# Shaping a nanobody against an eL8/eL30/eS12/Gadd45 domain protein

The starting design is a 120-residue nanobody (VHH) that sets all three CDR loops against its target, a ribosomal protein eL8/eL30/eS12/Gadd45 domain-containing protein. All structures and binding outcomes here are computed, not measured.

Target sequence: MQNKQKTLNLLGLAQKAGKLATGFDAVKISLSKNQAKLIFIGNDVSQNTKDKLNFLIRKKDVKLVDTFSSAEITQALGKERKLVSVTDSGFSKAMIKNLNEGV

Starting binder: EVQLVESGGGLVQPGGSLTLSCAASGFGFSYFNMAWYRQAPGKKRELVAGVTDDGSTRYMDSVKGRFTISRDNAKNSVYLQMNSLRAEDTAVYYCAAYRGIRISGGLAYWGQGTLVTVSS

Numbering runs sequentially along each chain, not by an antibody scheme. In CDR1, Phe27, Gly28 and Phe32 meet target Arg58, while Tyr31 lies on the target's Lys59–Asp61 loop. In CDR2, Asp53 forms a salt bridge with target Lys63. In CDR3, Arg99 and Tyr109 hydrogen-bond to the target backbone, Ile101 rests on target Leu99 and Asn100, and Leu107 meets target Lys50, Asn54 and Leu64.

Each step changes the incumbent, the best binder design so far.

## 1. Arg99Asn

What's the likely effect of Arg99Asn? A large predicted loss in binding. The binder's arginine hydrogen-bonds to the backbone of target Ile57, Lys60 and Val62, where a helix gives way to a loop. With asparagine, the binder cannot be placed reliably. The shorter side chain probably fails to reach those backbone groups, and Arg99 stays.

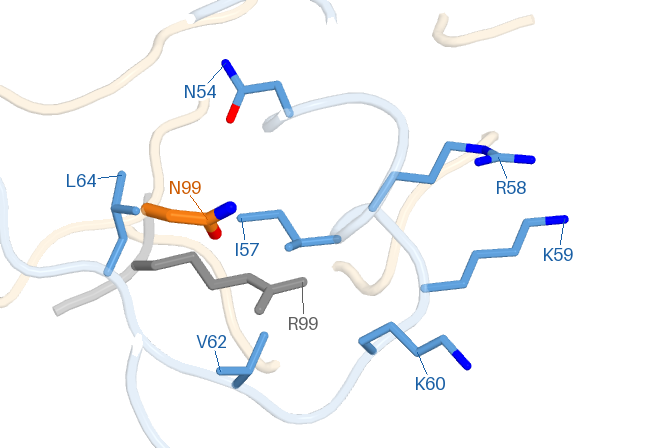
Arg99Asn, with the old side chain in gray, the new one in orange, and target residues including Ile57, Lys60 and Val62 in blue. Dashes in these pictures mark polar contacts in a single prediction; a bond that most other predictions lack is treated as absent in the text.

## 2. Thr52Lys/Leu107Phe

Will Thr52Lys/Leu107Phe let the binder engage the target more strongly? Yes, stronger binding is predicted, and both changes enter the incumbent. In CDR2, Thr52 has no lasting contact, whereas lysine reaches target Asn100 with a hydrogen bond. In CDR3, phenylalanine keeps leucine's contacts and adds target Ile41 and Asp66, suggesting that the ring fills the site better. Either change could account for the gain.

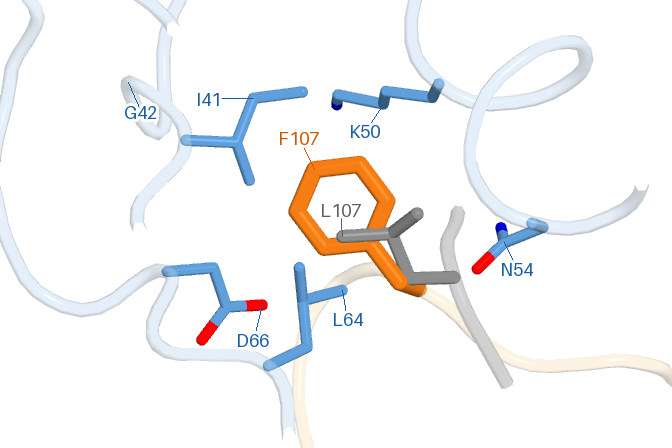
Leu107Phe among target Ile41, Lys50, Asn54, Leu64 and Asp66.

## 3. Gly28Leu

Does Gly28Leu improve complementarity at the interface? No, modelled binding worsens sharply, so glycine stays. Leucine preserves the backbone hydrogen bond with target Arg58 and adds contact with target Lys59, but binder Tyr31 loses its hold on target Lys59 and Lys60. The bulky newcomer seems to displace a more valuable neighbour.

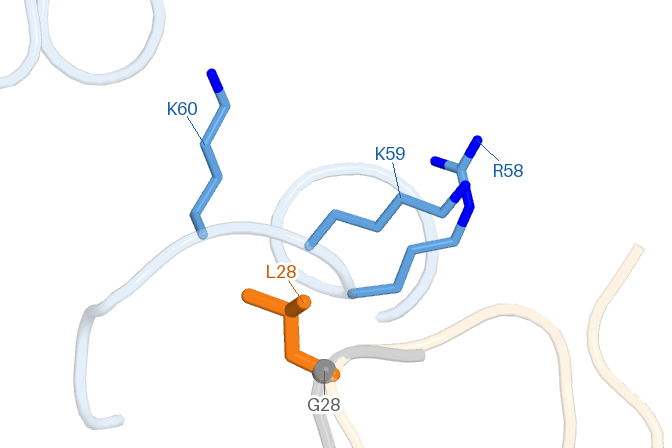
Gly28Leu beside target Arg58, Lys59 and Lys60.

## 4. Lys52Tyr

What does Lys52Tyr mean for target engagement? Weaker engagement is expected. The hydrogen bond to target Asn100 disappears, and tyrosine finds no stable partner. A backbone bond with target Leu64 also shifts from binder Arg99 to Ile101. Lysine stays, its flexible chain apparently reaching the target helix better than a rigid ring.

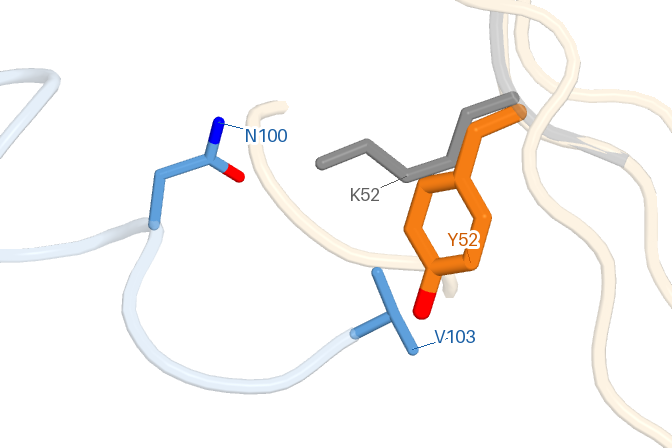
Lys52Tyr with target Asn100 and Val103.

## 5. Tyr31Asn/Tyr109Gln

Would dropping Tyr31Asn/Tyr109Gln from the panel mean missing a better binder? No, drop it; predicted binding declines steeply. Binder Tyr31 covers the target's Lys59–Asp61 loop, and binder Tyr109 leans on target Asn54 while hydrogen-bonding to its backbone. Replacing both rings with smaller amides leaves no trustworthy model of the complex. Lost packing surface is a plausible cause, though neither change is isolated.

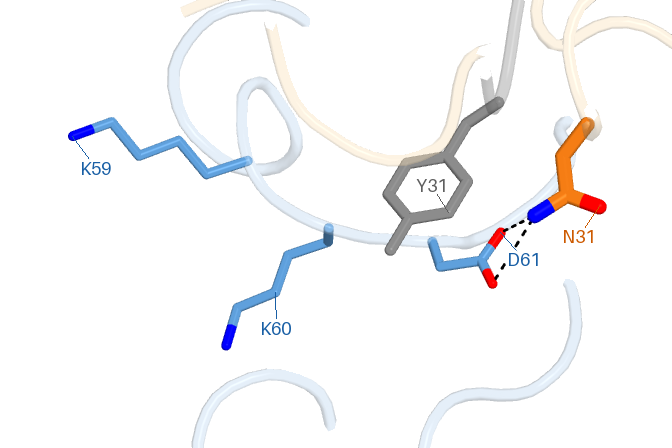
Tyr31Asn beside target Lys59, Lys60 and Asp61.

## 6. Asp53Tyr

Would ordering Asp53Tyr give a better binder than the incumbent? No, a worse one is predicted. Tyrosine still lies against target Lys63, but being neutral it cannot keep aspartate's salt bridge. Packing appears to be a poor substitute for charge pairing here, and Asp53 stays.

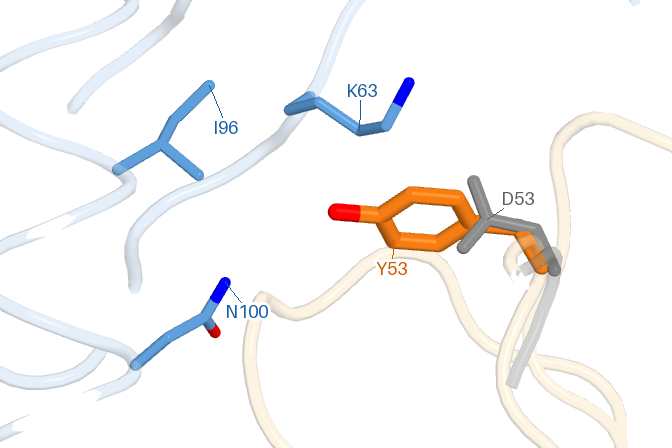
Asp53Tyr with target Lys63, Ile96 and Asn100.

## 7. Arg102Gly

What's the likely effect of Arg102Gly? A loss in computed binding, so arginine stays. This CDR3 position trades contact with target Val103 for a backbone hydrogen bond to target Asp66. Elsewhere, binder Lys52, Arg99 and Ile101 lose their links to target Asn100, Leu64 and Lys63, respectively. Glycine's flexibility may let the loop settle less favorably.

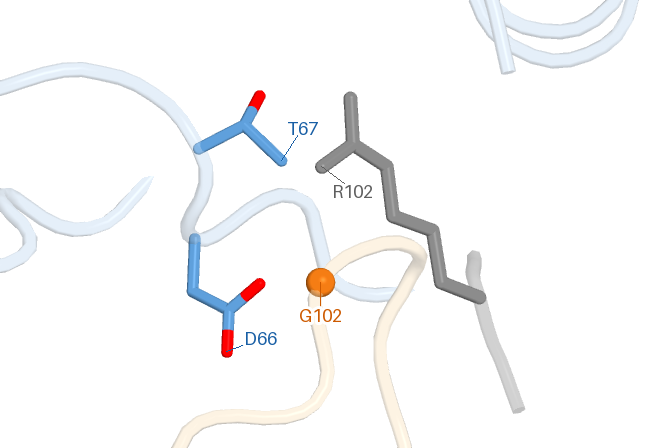
Arg102Gly near target Asp66 and Thr67, with the old binder laid onto the new pose.

## 8. Gly26Ala

Will Gly26Ala let the binder engage the target more strongly? No, far less strongly in the prediction, and glycine stays. Binder Gly26 only grazes target Arg58 and Lys59, yet alanine leaves the binding mode uncertain. The contacts do not explain this. Perhaps CDR1 needs a backbone shape that glycine adopts more easily.

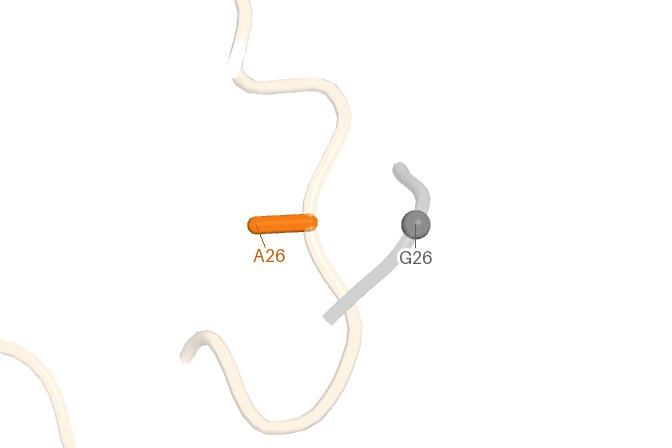
Gly26Ala, with no target residue close enough to be drawn.

## 9. Tyr31Ser

Does Tyr31Ser improve the fit to the target? No, predicted binding becomes much worse, and no dependable complex emerges. Serine retains a hydroxyl but lacks the ring that spans target Lys59, Lys60 and Asp61. This lone change suggests that tyrosine's broad surface and reach matter, and Tyr31 stays.

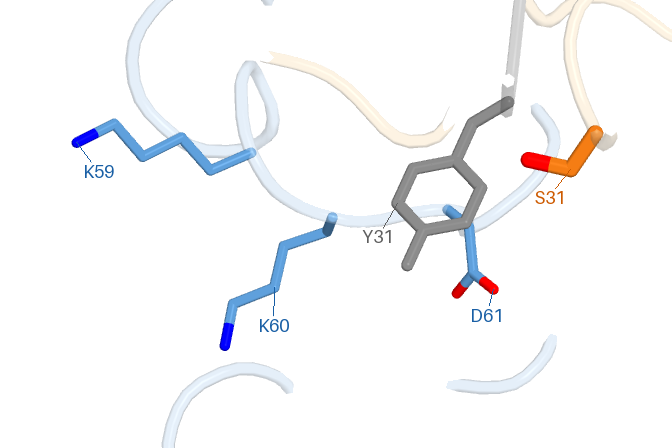
Tyr31Ser beside target Lys59, Lys60 and Asp61.

## 10. Tyr31Phe/Ala108Ile

What consequence does Tyr31Phe/Ala108Ile have for target engagement? Weaker engagement is predicted, and neither change is kept. Phenylalanine covers the same target loop as tyrosine. In CDR3, Ala108 brushes target Asn54, while isoleucine makes no consistent contact. Binder Lys52 loses its bond to target Asn100, and the backbone bond with target Leu64 moves from binder Arg99 to Ile101. The missing hydroxyl, the added bulk or both could be responsible.

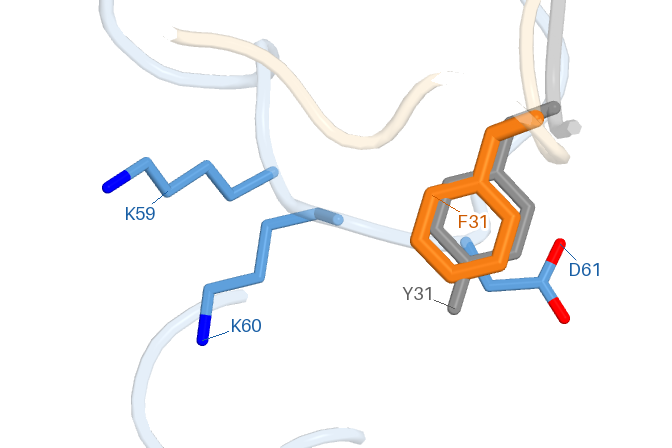
Tyr31Phe beside target Lys59, Lys60 and Asp61.

## 11. Arg99Gln

Would dropping Arg99Gln from the panel mean missing a better binder? Yes, keep it; it is predicted to bind better and becomes the incumbent. Glutamine preserves arginine's hydrogen bonds to the backbone of target Ile57, Lys60 and Val62, along with the backbone pairing to target Leu64. Binder Gly26 also gains a backbone hydrogen bond to target Arg58.

One methylene longer than asparagine, glutamine apparently has enough reach. Being neutral, it may also suit this lysine- and arginine-rich patch better than a positive side chain.

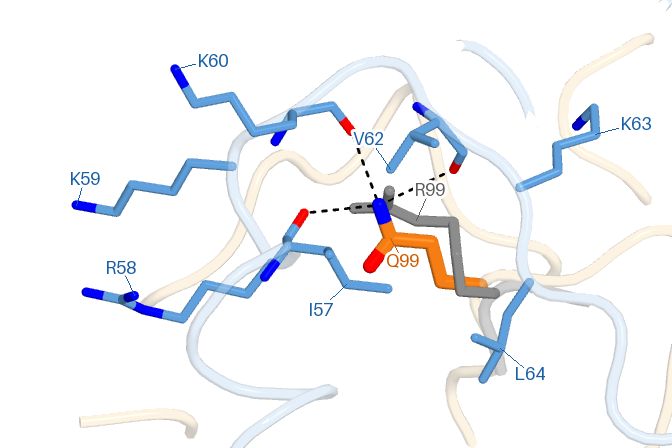
Arg99Gln along the target stretch from Ile57 to Leu64.

## 12. Gly100Leu/Ile101Val

Would ordering Gly100Leu/Ile101Val give a better binder? No, an equivalent one is expected, so the incumbent stands. Binder Gly100 skims target Lys63 and Leu64, whereas leucine presses against target Leu64 and Asp66. Valine gives up isoleucine's contacts with target Lys63 and Asn100 but gains target Val65 and a backbone bond with target Leu64. Binder Tyr31 and Tyr109 add hydrogen bonds, while binder Asp53 comes close to target Asp61. Repulsion between those acids may help cancel the gains.

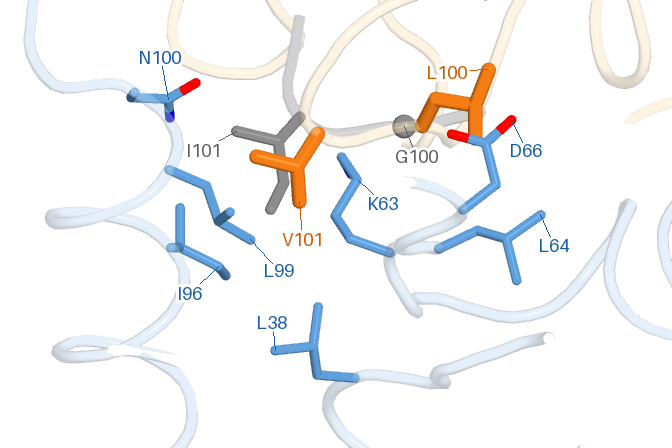
Gly100Leu/Ile101Val with target Lys63, Leu64, Asp66, Ile96 and Leu99.

## 13. Gly106Ser

What's the likely effect of Gly106Ser? No real change in predicted binding, and glycine stays. This CDR3 position already hydrogen-bonds to target Asp66 through its backbone, and serine adds a side-chain bond to the same residue. That bond may merely repay the cost of taking both polar groups away from water.

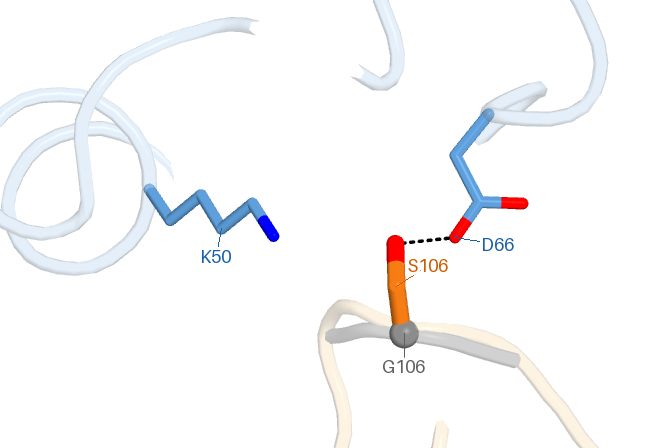
Gly106Ser near target Lys50 and Asp66.

## 14. Asp53Thr/Ile101Val

Will Asp53Thr/Ile101Val let the binder engage more strongly? No, modelled binding is weaker, and the pair is set aside. Threonine only brushes target Lys63, where aspartate makes a salt bridge. Valine gains a backbone bond with target Leu64 but, of isoleucine's packing partners, keeps only target Leu99. The lost charge pair is the likelier cause given step 6, though reduced packing may contribute.

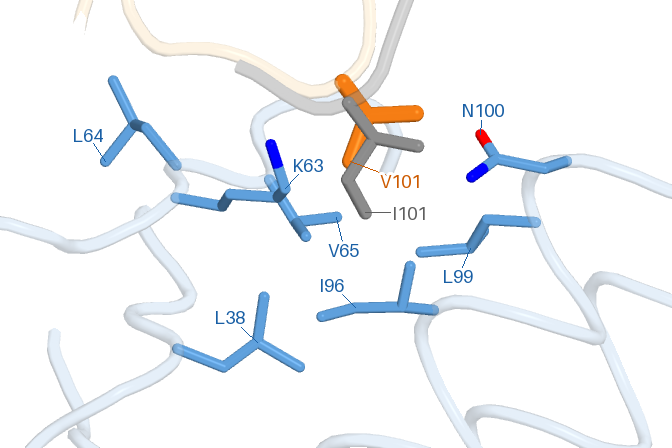
Ile101Val with target Lys63, Leu64, Ile96, Leu99 and Asn100.

## 15. Phe27Gln/Tyr31Gln

Does Phe27Gln/Tyr31Gln improve complementarity? No, computed binding worsens greatly, and both rings stay. Binder Phe27 lies against target Arg58, and binder Tyr31 against the adjoining target loop. With glutamines, the binder finds no convincing placement. Flexible amides probably cover these long target side chains poorly, but the two changes cannot be weighed separately.

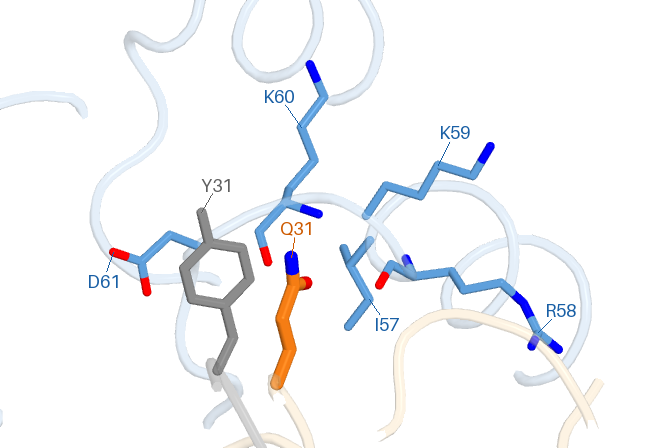
Tyr31Gln along the target stretch from Ile57 to Asp61.

## 16. Gly28Thr/Ile101Val

What does Gly28Thr/Ile101Val mean for target engagement? Stronger engagement is predicted, and both changes enter the incumbent. Threonine keeps glycine's backbone bond with target Arg58 and, unlike the larger leucine, leaves binder Tyr31's contacts intact. Valine loses target Asn100, retains target Lys63, Ile96 and Leu99, and adds a backbone bond with target Leu64.

The smaller valine may let CDR3 lie closer to the target strand. However, it also appears in a neutral pair and a losing pair, and neither change is tested alone, so the gain belongs to the combination.

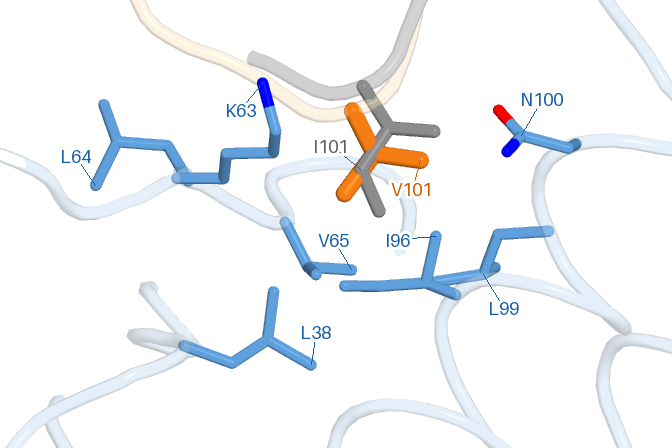
Ile101Val among target Lys63, Leu64, Val65, Ile96 and Leu99.

## The resulting design

The best design overall comes from step 16 and carries Gly28Thr/Thr52Lys/Arg99Gln/Ile101Val/Leu107Phe. It is predicted to bind far better than the starting design, and its interface is modelled with confidence.

Final binder: EVQLVESGGGLVQPGGSLTLSCAASGFTFSYFNMAWYRQAPGKKRELVAGVKDDGSTRYMDSVKGRFTISRDNAKNSVYLQMNSLRAEDTAVYYCAAYQGVRISGGFAYWGQGTLVTVSS

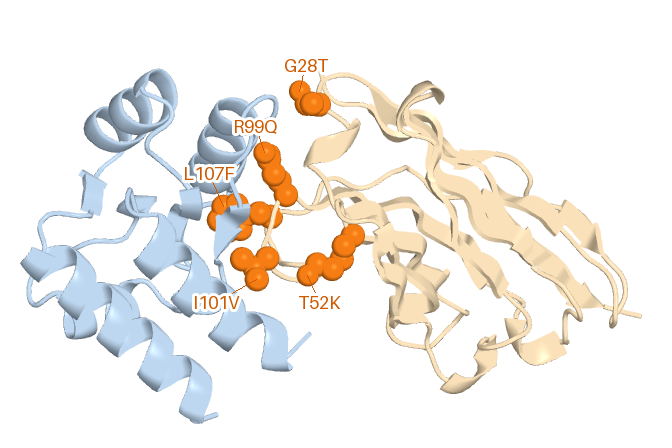
The whole final complex, with the target in pale blue, the binder in pale orange, and side chains that differ from the start as orange spheres.

## What this target wants from a binder

Against target Arg58–Asp61, the predictions favor an aromatic CDR1, most clearly Tyr31, accompanied by Phe27 and Phe32. They also favor glycine at binder position 26 and a small residue at 28.

In CDR2, they favor a negative charge at 53 to pair with target Lys63, and a long hydrogen-bond donor such as Lys52 to reach target Asn100.

In CDR3, they favor glutamine at 99, neutral yet long enough to bond to the target backbone. The best design combines it with a compact hydrophobic Val101, whose backbone pairs with target Leu64, and with the rings of Phe107 and Tyr109 around target Asn54.

The predictions argue against small or amide side chains at binder position 31, leucine's bulk at 28, tyrosine at 52, a neutral residue at 53, asparagine at 99 and glycine at 102. Extra contacts alone do not ensure better predicted binding, so judge each change also by what its neighbours keep or lose.